Researcher: What is the target?

Modeller: An XRE family transcriptional regulator from Micromonospora, possibly just one domain of it.

Researcher: Here is its sequence: MPDQTVAGMALANLIEERRRQLSNPSYRAIAESGGLKSHMTVYNLATKPLKAMPEAGTLEGLARGLDLDLAIVTRAAQSACGYHVWERPLPDNPTKQMIIANIEDLEPHELDAVATVVQAYLRSRK

And the starting nanobody, numbered sequentially along the chain: QVQLVESGGGLVQAGDSLRLSCAASGRLSSIEALGWFRQAPGKERERVASIDLLINFTDYADSVKGRFTISRDNAKRTLYLQMNTLKPEDTAVYYCAAKSKSYRTYWGQGTQVTVSS

Structure prediction before any mutation:
């Protein structure tokens, strides 16, 4: 089993946990389902520390083969490559930072009001 | 808001074990990571152990790997740090932390761990 404590193993851990949820499809079955050319790609991602971000097509194929959102697969690859969740930089824009930071404190009806304003601005472009 | 309260710190001898607890309350639905950090006098705060909740990935600082174990009980909203084979170098204030999807980090007040020779 992949060692969850090795920094480069975040994607391998995700793959192996998802395989268990899917009743342990083979790496070949995952590659075929995802349209990946080689099951060795899946095997290597599932068993070895990740040293560099995989190509977009590889991430897309892995997401399809595991029936996962591409965003989740991409996050695990990023984490394995050292883009740690605790070290994500804040957006440079202070107003954006304030909005993002306080969205969690809004009640549902307040979120609806904010969404309406954002949608109005987006609709008014051109 | 999220509130975090640590407990379980104290004075122990080298080689002893200690278990820290962190009680979490408030709006936890947007939290994407939980962790333990520590700060020794004159040093920067360092990450000791972390769980990325979105991808279910746990990692440790090299200095504690194999000795410390992070875990959680979602029903009790509690994060734990089991610290085995403690060394004087582990002496620090230990902080529980939660990272939200909005980049906001919530910190507990800290609990002192002192490991004597």
């Amino acid at each position: 089993m992949p060692d969850q404590t090795v920094a480069g193993m975040a994607l391998a851990n995700l793959i192996e946990e998802r395989r268990r949820q899917l009743s342990n499809p083979s790496y070949r079955a995952i590659a075929e389902s995802g349209g990946l050319k080689s099951h060795m790609t899946v095997y290597n991602l599932a068993t070895k520390p990740l040293k560099a971000m995989p190509e977009a097509g590889t991430l897309e194929g892995l997401a399809r083969g595991l029936d996962l959102d591409l965003a989740i697969v991409t996050r695990a690859a990023q984490s394995a490559c050292g883009y740690h969740v605790w070290e994500r930089p804040l957006p440079d824009n202070p107003t954006k930072q304030m909005i993002i930071a306080n969205i969690e404190d809004l009640e549902p009806h307040e979120l609806d009001a904010v969404a309406t304003v954002v949608q109005a601005y987006l609709r008014s472009r051109k | 808001q999220v509130q975090l309260v640590e407990s379980g710190g104290g004075l122990v001898q080298a080689g002893d074990s200690l278990r820290l607890s962190c009680a979490a309350s408030g709006r936890l639905s947007s939290i994407e990571a939980l962790g333990w950090f520590r700060q020794a006098p004159g040093k920067e705060r360092e990450r000791v152990a972390s769980i990325d909740l979105l991808i279910n990935f746990t990692d440790y600082a090299d200095s504690v790997k194999g000795r410390f174990t992070i875990s959680r009980d979602n029903a009790k909203r509690t994060l734990y740090l089991q610290m085995n084979t403690l060394k004087p170098e582990d002496t620090a204030v230990y902080y529980c932390a939660a990272k939200s999807k909005s980049y906001r980090t919530y910190w507990g007040q800290g609990t002192q761990v002192t490991v004597s020779s």

Where does it sit?

Modeller: The binder's CDR2 meets the target's N-terminal stretch and the helix bearing R75. Its CDR3 reaches target E104 and D105, and several binder side chains surround W86 in a target loop. All structures and binding effects here are a model's predictions, presumably reasonable guesses but never measured.

Researcher: Taking that design as the reference, is T58Y something I'd regret ordering?

Modeller: Not really; predicted binding is about unchanged. In CDR2, T58 only grazes target Q4 and T5, and tyrosine merely brushes Q4. The larger ring apparently finds nothing to rest against, so we keep threonine.

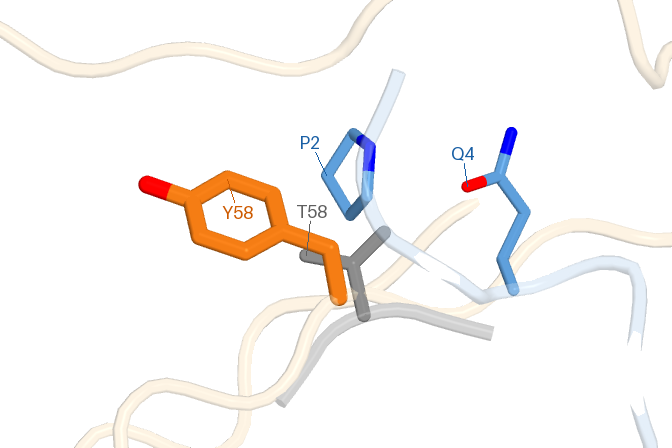
T58Y near target P2 and Q4, with the old side chain gray, the new one orange and target residues blue. These views use one predicted model apiece and draw its polar contacts as dashes; a bond that most other predictions lack is treated as absent in the text.

Researcher: Say what D59K does to the interaction with the target.

Modeller: It tightens the modelled interaction and becomes the reference. In CDR2, aspartate hydrogen-bonds to target H84 and lies against it. Lysine instead bonds to S79 and to the backbone of both S79 and Y83. Its long side chain probably suits this helix end, where exposed carbonyls welcome a positive donor.

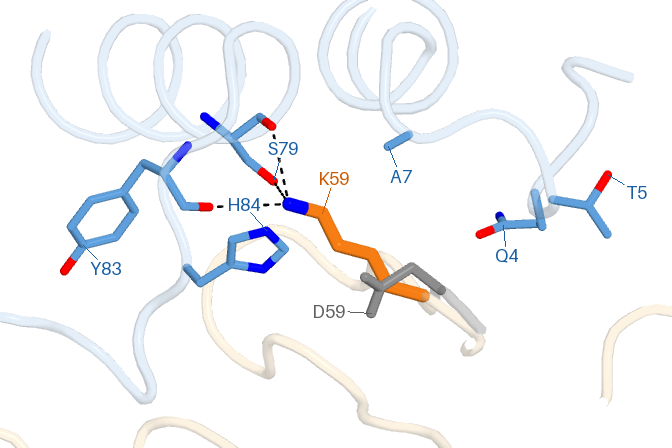
D59K with target S79, Y83 and H84.

Researcher: Say whether T105I raises binding.

Modeller: It doesn't; predicted binding is flat, and T105 stays. Both side chains rest against target W86 from CDR3, so extra hydrophobicity seems to add little. Some packing appears elsewhere, while binder S100 loses a backbone hydrogen bond to target R88.

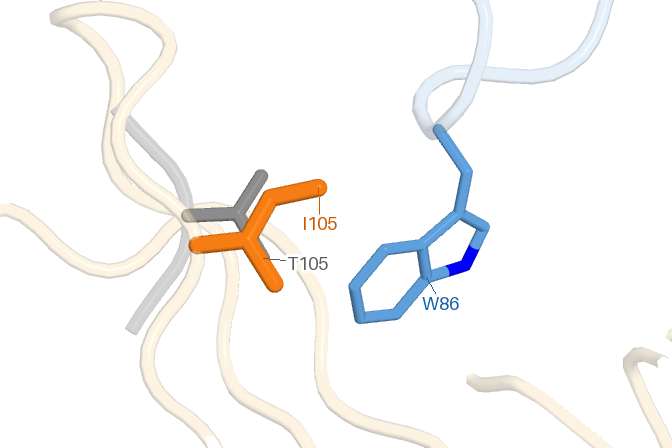
T105I beside target W86.

Researcher: Is the T58N variant a stronger or weaker binder than the reference?

Modeller: Stronger, by prediction, so it is the new reference. Threonine has no lasting contact here, whereas asparagine hydrogen-bonds to target Q4, and binder K59 gains packing against target S79. An amide may pair with that glutamine in a way threonine and tyrosine don't.

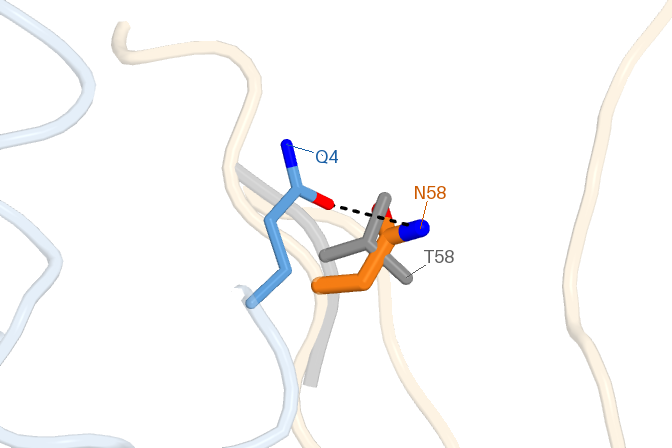
T58N beside target Q4.

Researcher: True or false: compared with the reference, K59D changes binding very little.

Modeller: False; predicted binding deteriorates sharply. Restoring aspartate removes the bonds to target S79 and Y83 and leaves only a glancing contact with H84. Binder F57 also loses target A7. A short acid cannot donate to backbone carbonyls, which supports our reading of lysine's role. K59 stays.

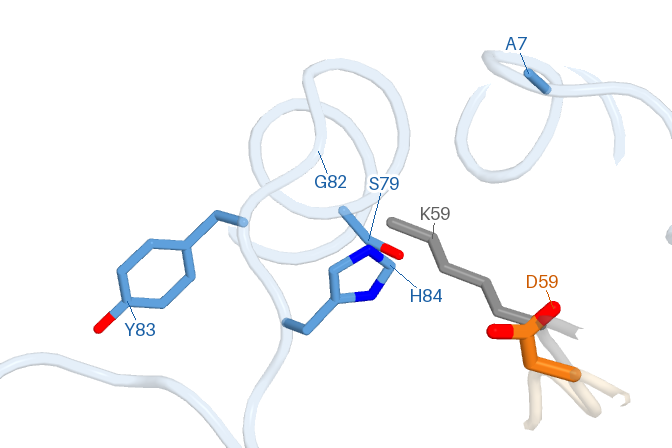
K59D with target S79, Y83 and H84.

Researcher: Evaluate the effect of K99L on affinity.

Modeller: Predicted affinity falls steeply, so lysine remains. In CDR3, K99 lies against target W86, as lysine's long carbon chain often does with aromatic rings. With leucine the binder cannot be placed reliably, so there are no new contacts to explain the drop.

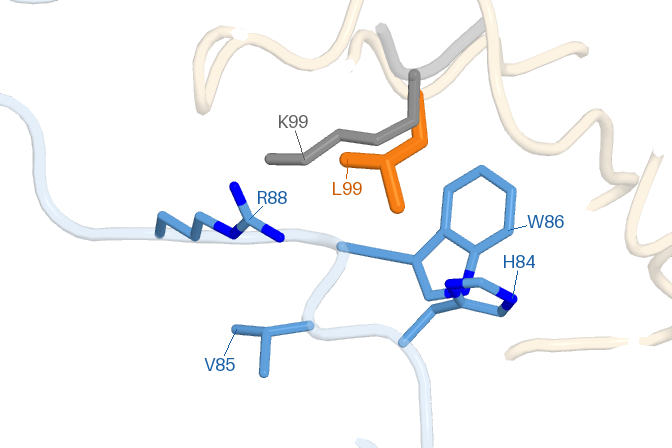
K99L with target V85, W86 and R88.

Researcher: Would I regret ordering G35K?

Modeller: Probably; predicted binding gets far worse, and we keep glycine. G35 in CDR1 is just within reach of target W86, and the lysine variant has no trustworthy pose. My inference is that the missing side chain leaves room for the tryptophan.

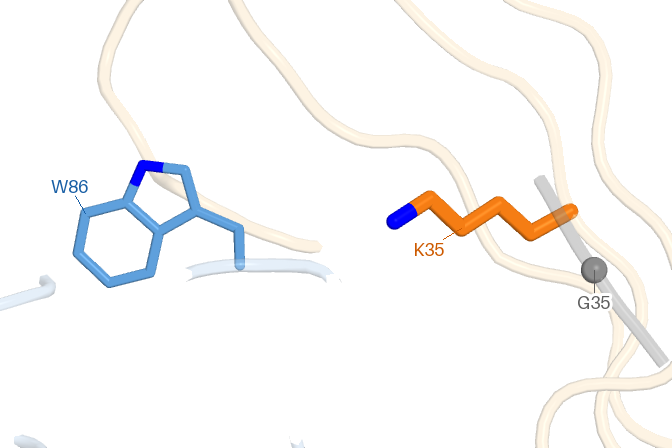
G35K beside target W86.

Researcher: What does I55T do to the interaction?

Modeller: It loosens it greatly in the model, so I55 stays. This CDR2 isoleucine covers target R75 and A76, while threonine keeps only R75. Binder F57 picks up A76 but loses A7 and M9, and binder R47 loses a hydrogen bond to target H84. A smaller, polar residue probably underfills this patch and lets its neighbours shift.

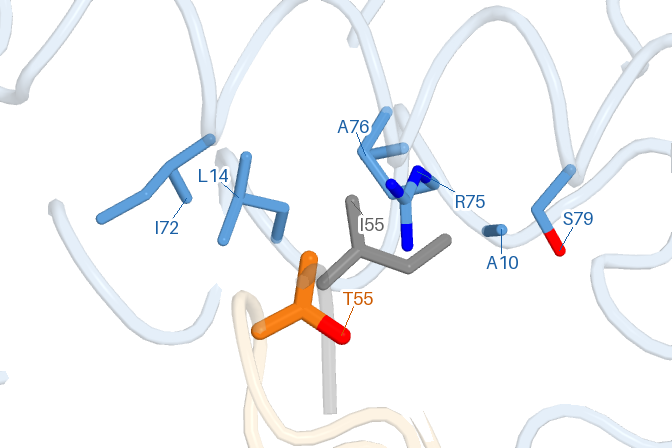
I55T with target I72, R75 and A76.

Researcher: Does A98K raise binding?

Modeller: It doesn't; computed binding is level, and alanine stays. Either residue at this CDR3 position only skims target W86. Small contact changes elsewhere bring no net benefit. Unlike position 35, this one apparently has room for lysine.

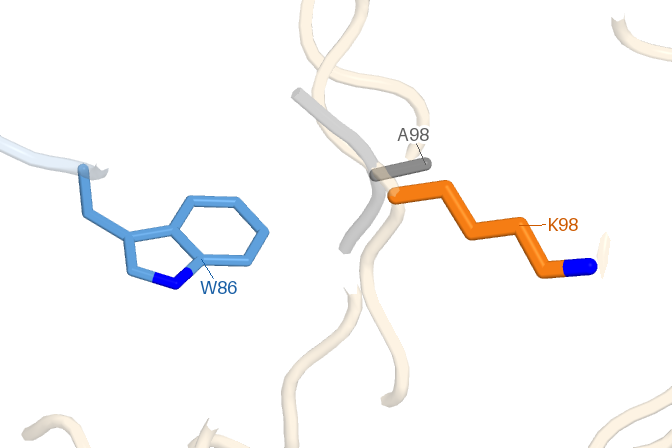
A98K near target W86.

Researcher: Is the F57H variant stronger or weaker than the reference?

Modeller: Weaker, as predicted binding goes, so F57 is retained. From CDR2, phenylalanine spreads across target Q4, A7, M9, A10 and N13, but histidine holds only A10. The smaller, more polar ring is likely a poor match for the alanines and methionine there.

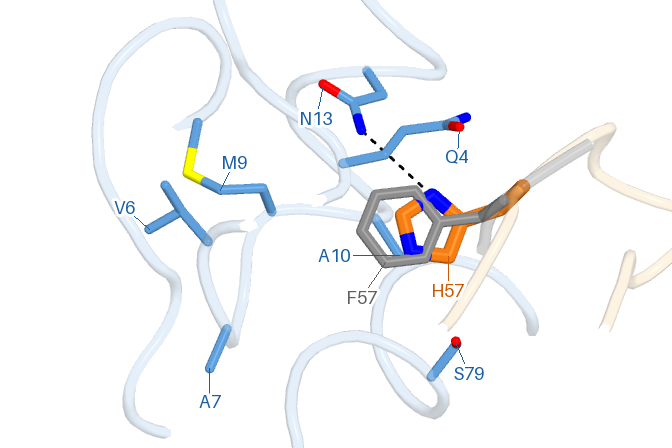
F57H with target Q4, A7, M9, A10 and N13.

Researcher: True or false: L28T, S29F and L54I together change binding very little.

Modeller: False; predicted binding improves, and all three enter the reference. CDR1 positions 28 and 29 make no persistent target contact before or after. In CDR2, isoleucine leans on target R75 just as leucine does, and binder S30 loses its packing against target E104. The contacts don't explain the gain, and no single substitution can be credited.

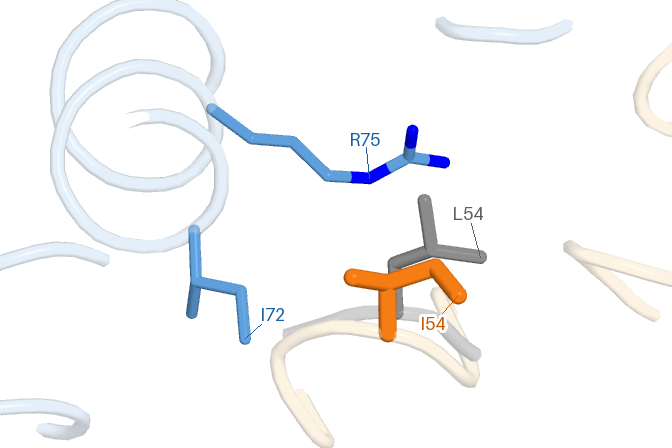
L54I with target I72 and R75.

Researcher: Evaluate the combined effect of A33D, L34V and I54R on affinity.

Modeller: Expected affinity drops heavily, and none is kept. In the reference, CDR1's A33 sits against target W86, L34 grazes it, and I54 rests on target R75. The variant has no dependable pose. Burying an acid beside tryptophan or setting arginine against arginine could be costly, but this trial cannot separate the causes.

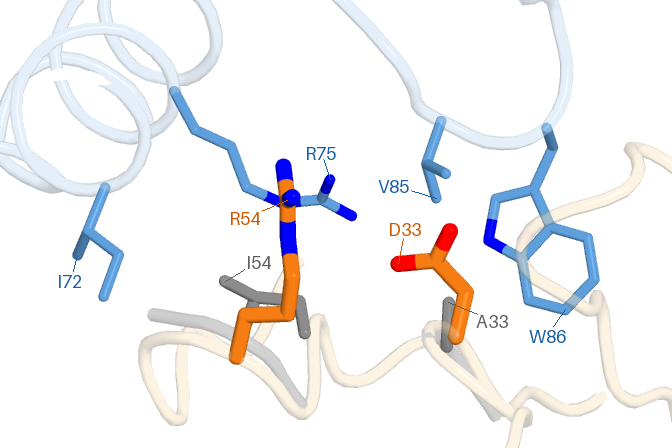
I54R and A33D with target R75, V85 and W86, the variant laid onto the earlier design's pose.

Researcher: Is K99V an order I'd regret?

Modeller: Probably; modelled binding gets worse, so K99 stays. Valine keeps the contact with target W86 and adds V85, yet binder K101 loses its backbone hydrogen bond to target R88. Since leucine also fares badly, lysine's reach or charge may matter more here than hydrophobicity.

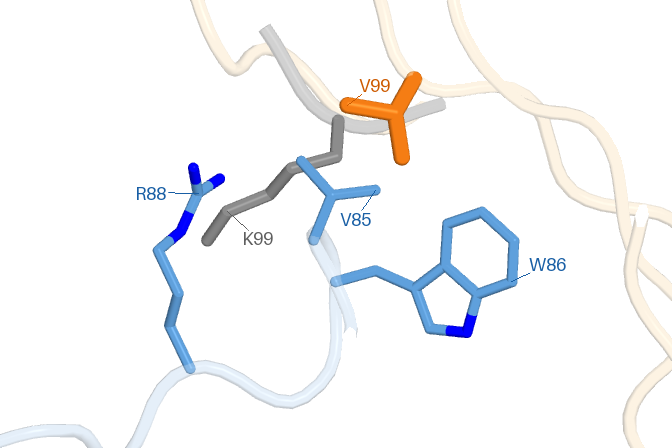
K99V with target V85, W86 and R88.

Researcher: Say what S30T, S102R and Y103E together do to the interaction.

Modeller: They are predicted to loosen it, and the reference stands. Binder S30 in CDR1 and S102 in CDR3 both hydrogen-bond to target E104. Threonine loses that contact, and arginine hardly reaches E104 despite its opposite charge. Binder Y103 nestles against target R88, L90, P91 and I100, whereas glutamate offers only a backbone bond to E104. Binder S100 and K101 lose hydrogen bonds too. Any of the three substitutions could be responsible.

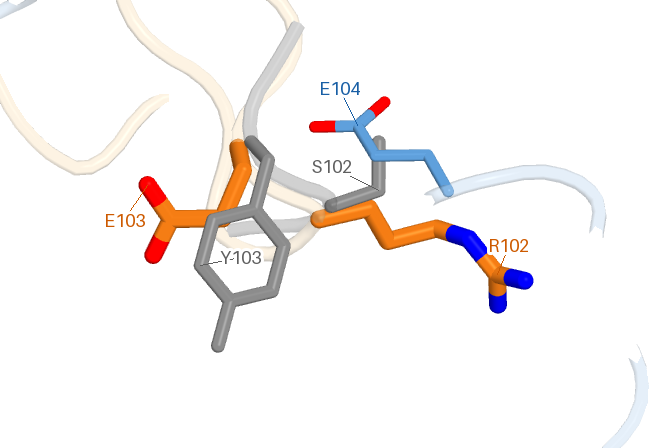
Y103E and S102R with target E104, the old binder laid onto the new pose.

Researcher: Say whether S100E raises binding.

Modeller: It doesn't; it lowers predicted binding, so serine stays. S100 in CDR3 hydrogen-bonds to target E104 and, through its backbone, to R88. Glutamate holds neither, and binder S30 and K101 lose their bonds to E104 and R88 respectively. A longer acid beside E104 is probably repelled, unsettling the loop.

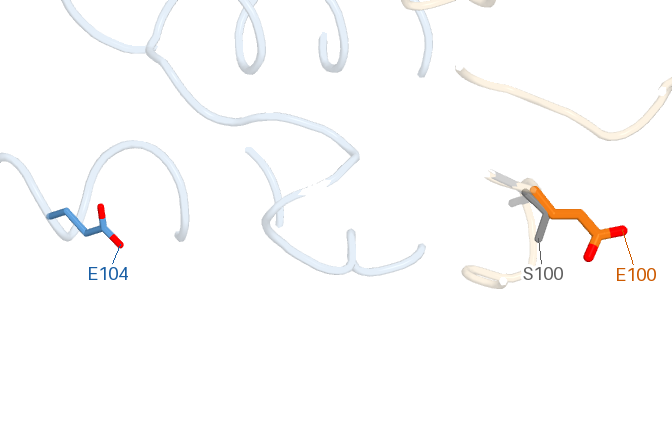
S100E near target E104.

Researcher: Which design comes out best overall?

Modeller: The one carrying L28T, S29F, L54I, T58N and D59K: QVQLVESGGGLVQAGDSLRLSCAASGRTFSIEALGWFRQAPGKERERVASIDLIINFNKYADSVKGRFTISRDNAKRTLYLQMNTLKPEDTAVYYCAAKSKSYRTYWGQGTQVTVSS

Its predicted binding is far better than the starting design's, with moderate confidence in the interface. The bond from binder N58 to target Q4 is not a steady feature of this final model, so that explanation remains tentative.

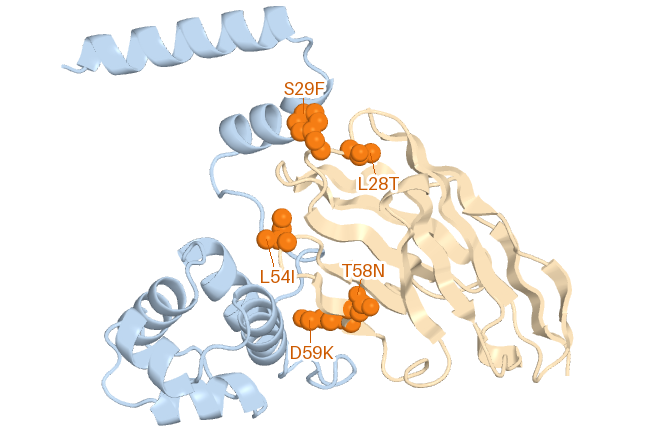
The final complex, target pale blue and binder pale orange, with side chains that differ from the start as orange spheres.

Researcher: So what does this target want from a binder?

Modeller: The predictions favor a snug pocket for target W86, lined by binder A33, F37, R47, S50, A97, K99 and T105, with glycine at 35. In CDR2 they favor a hydrophobic side chain at 55 against target R75 and A76, phenylalanine at 57 across A7, M9 and A10, asparagine at 58, and lysine at 59 reaching the S79 and Y83 backbone.

They favor keeping serines at binder 30, 100 and 102 around target E104, and Y103 against target L90, P91 and I100, though only S100 is tested alone. Untested salt bridges also persist, including binder E32 and D52 to target R75, and binder R104 to target D105.

The modelled results argue against acids at 59 or 100, bulk at 35, smaller polar residues at 55 or 57, and branched hydrophobic replacements for K99.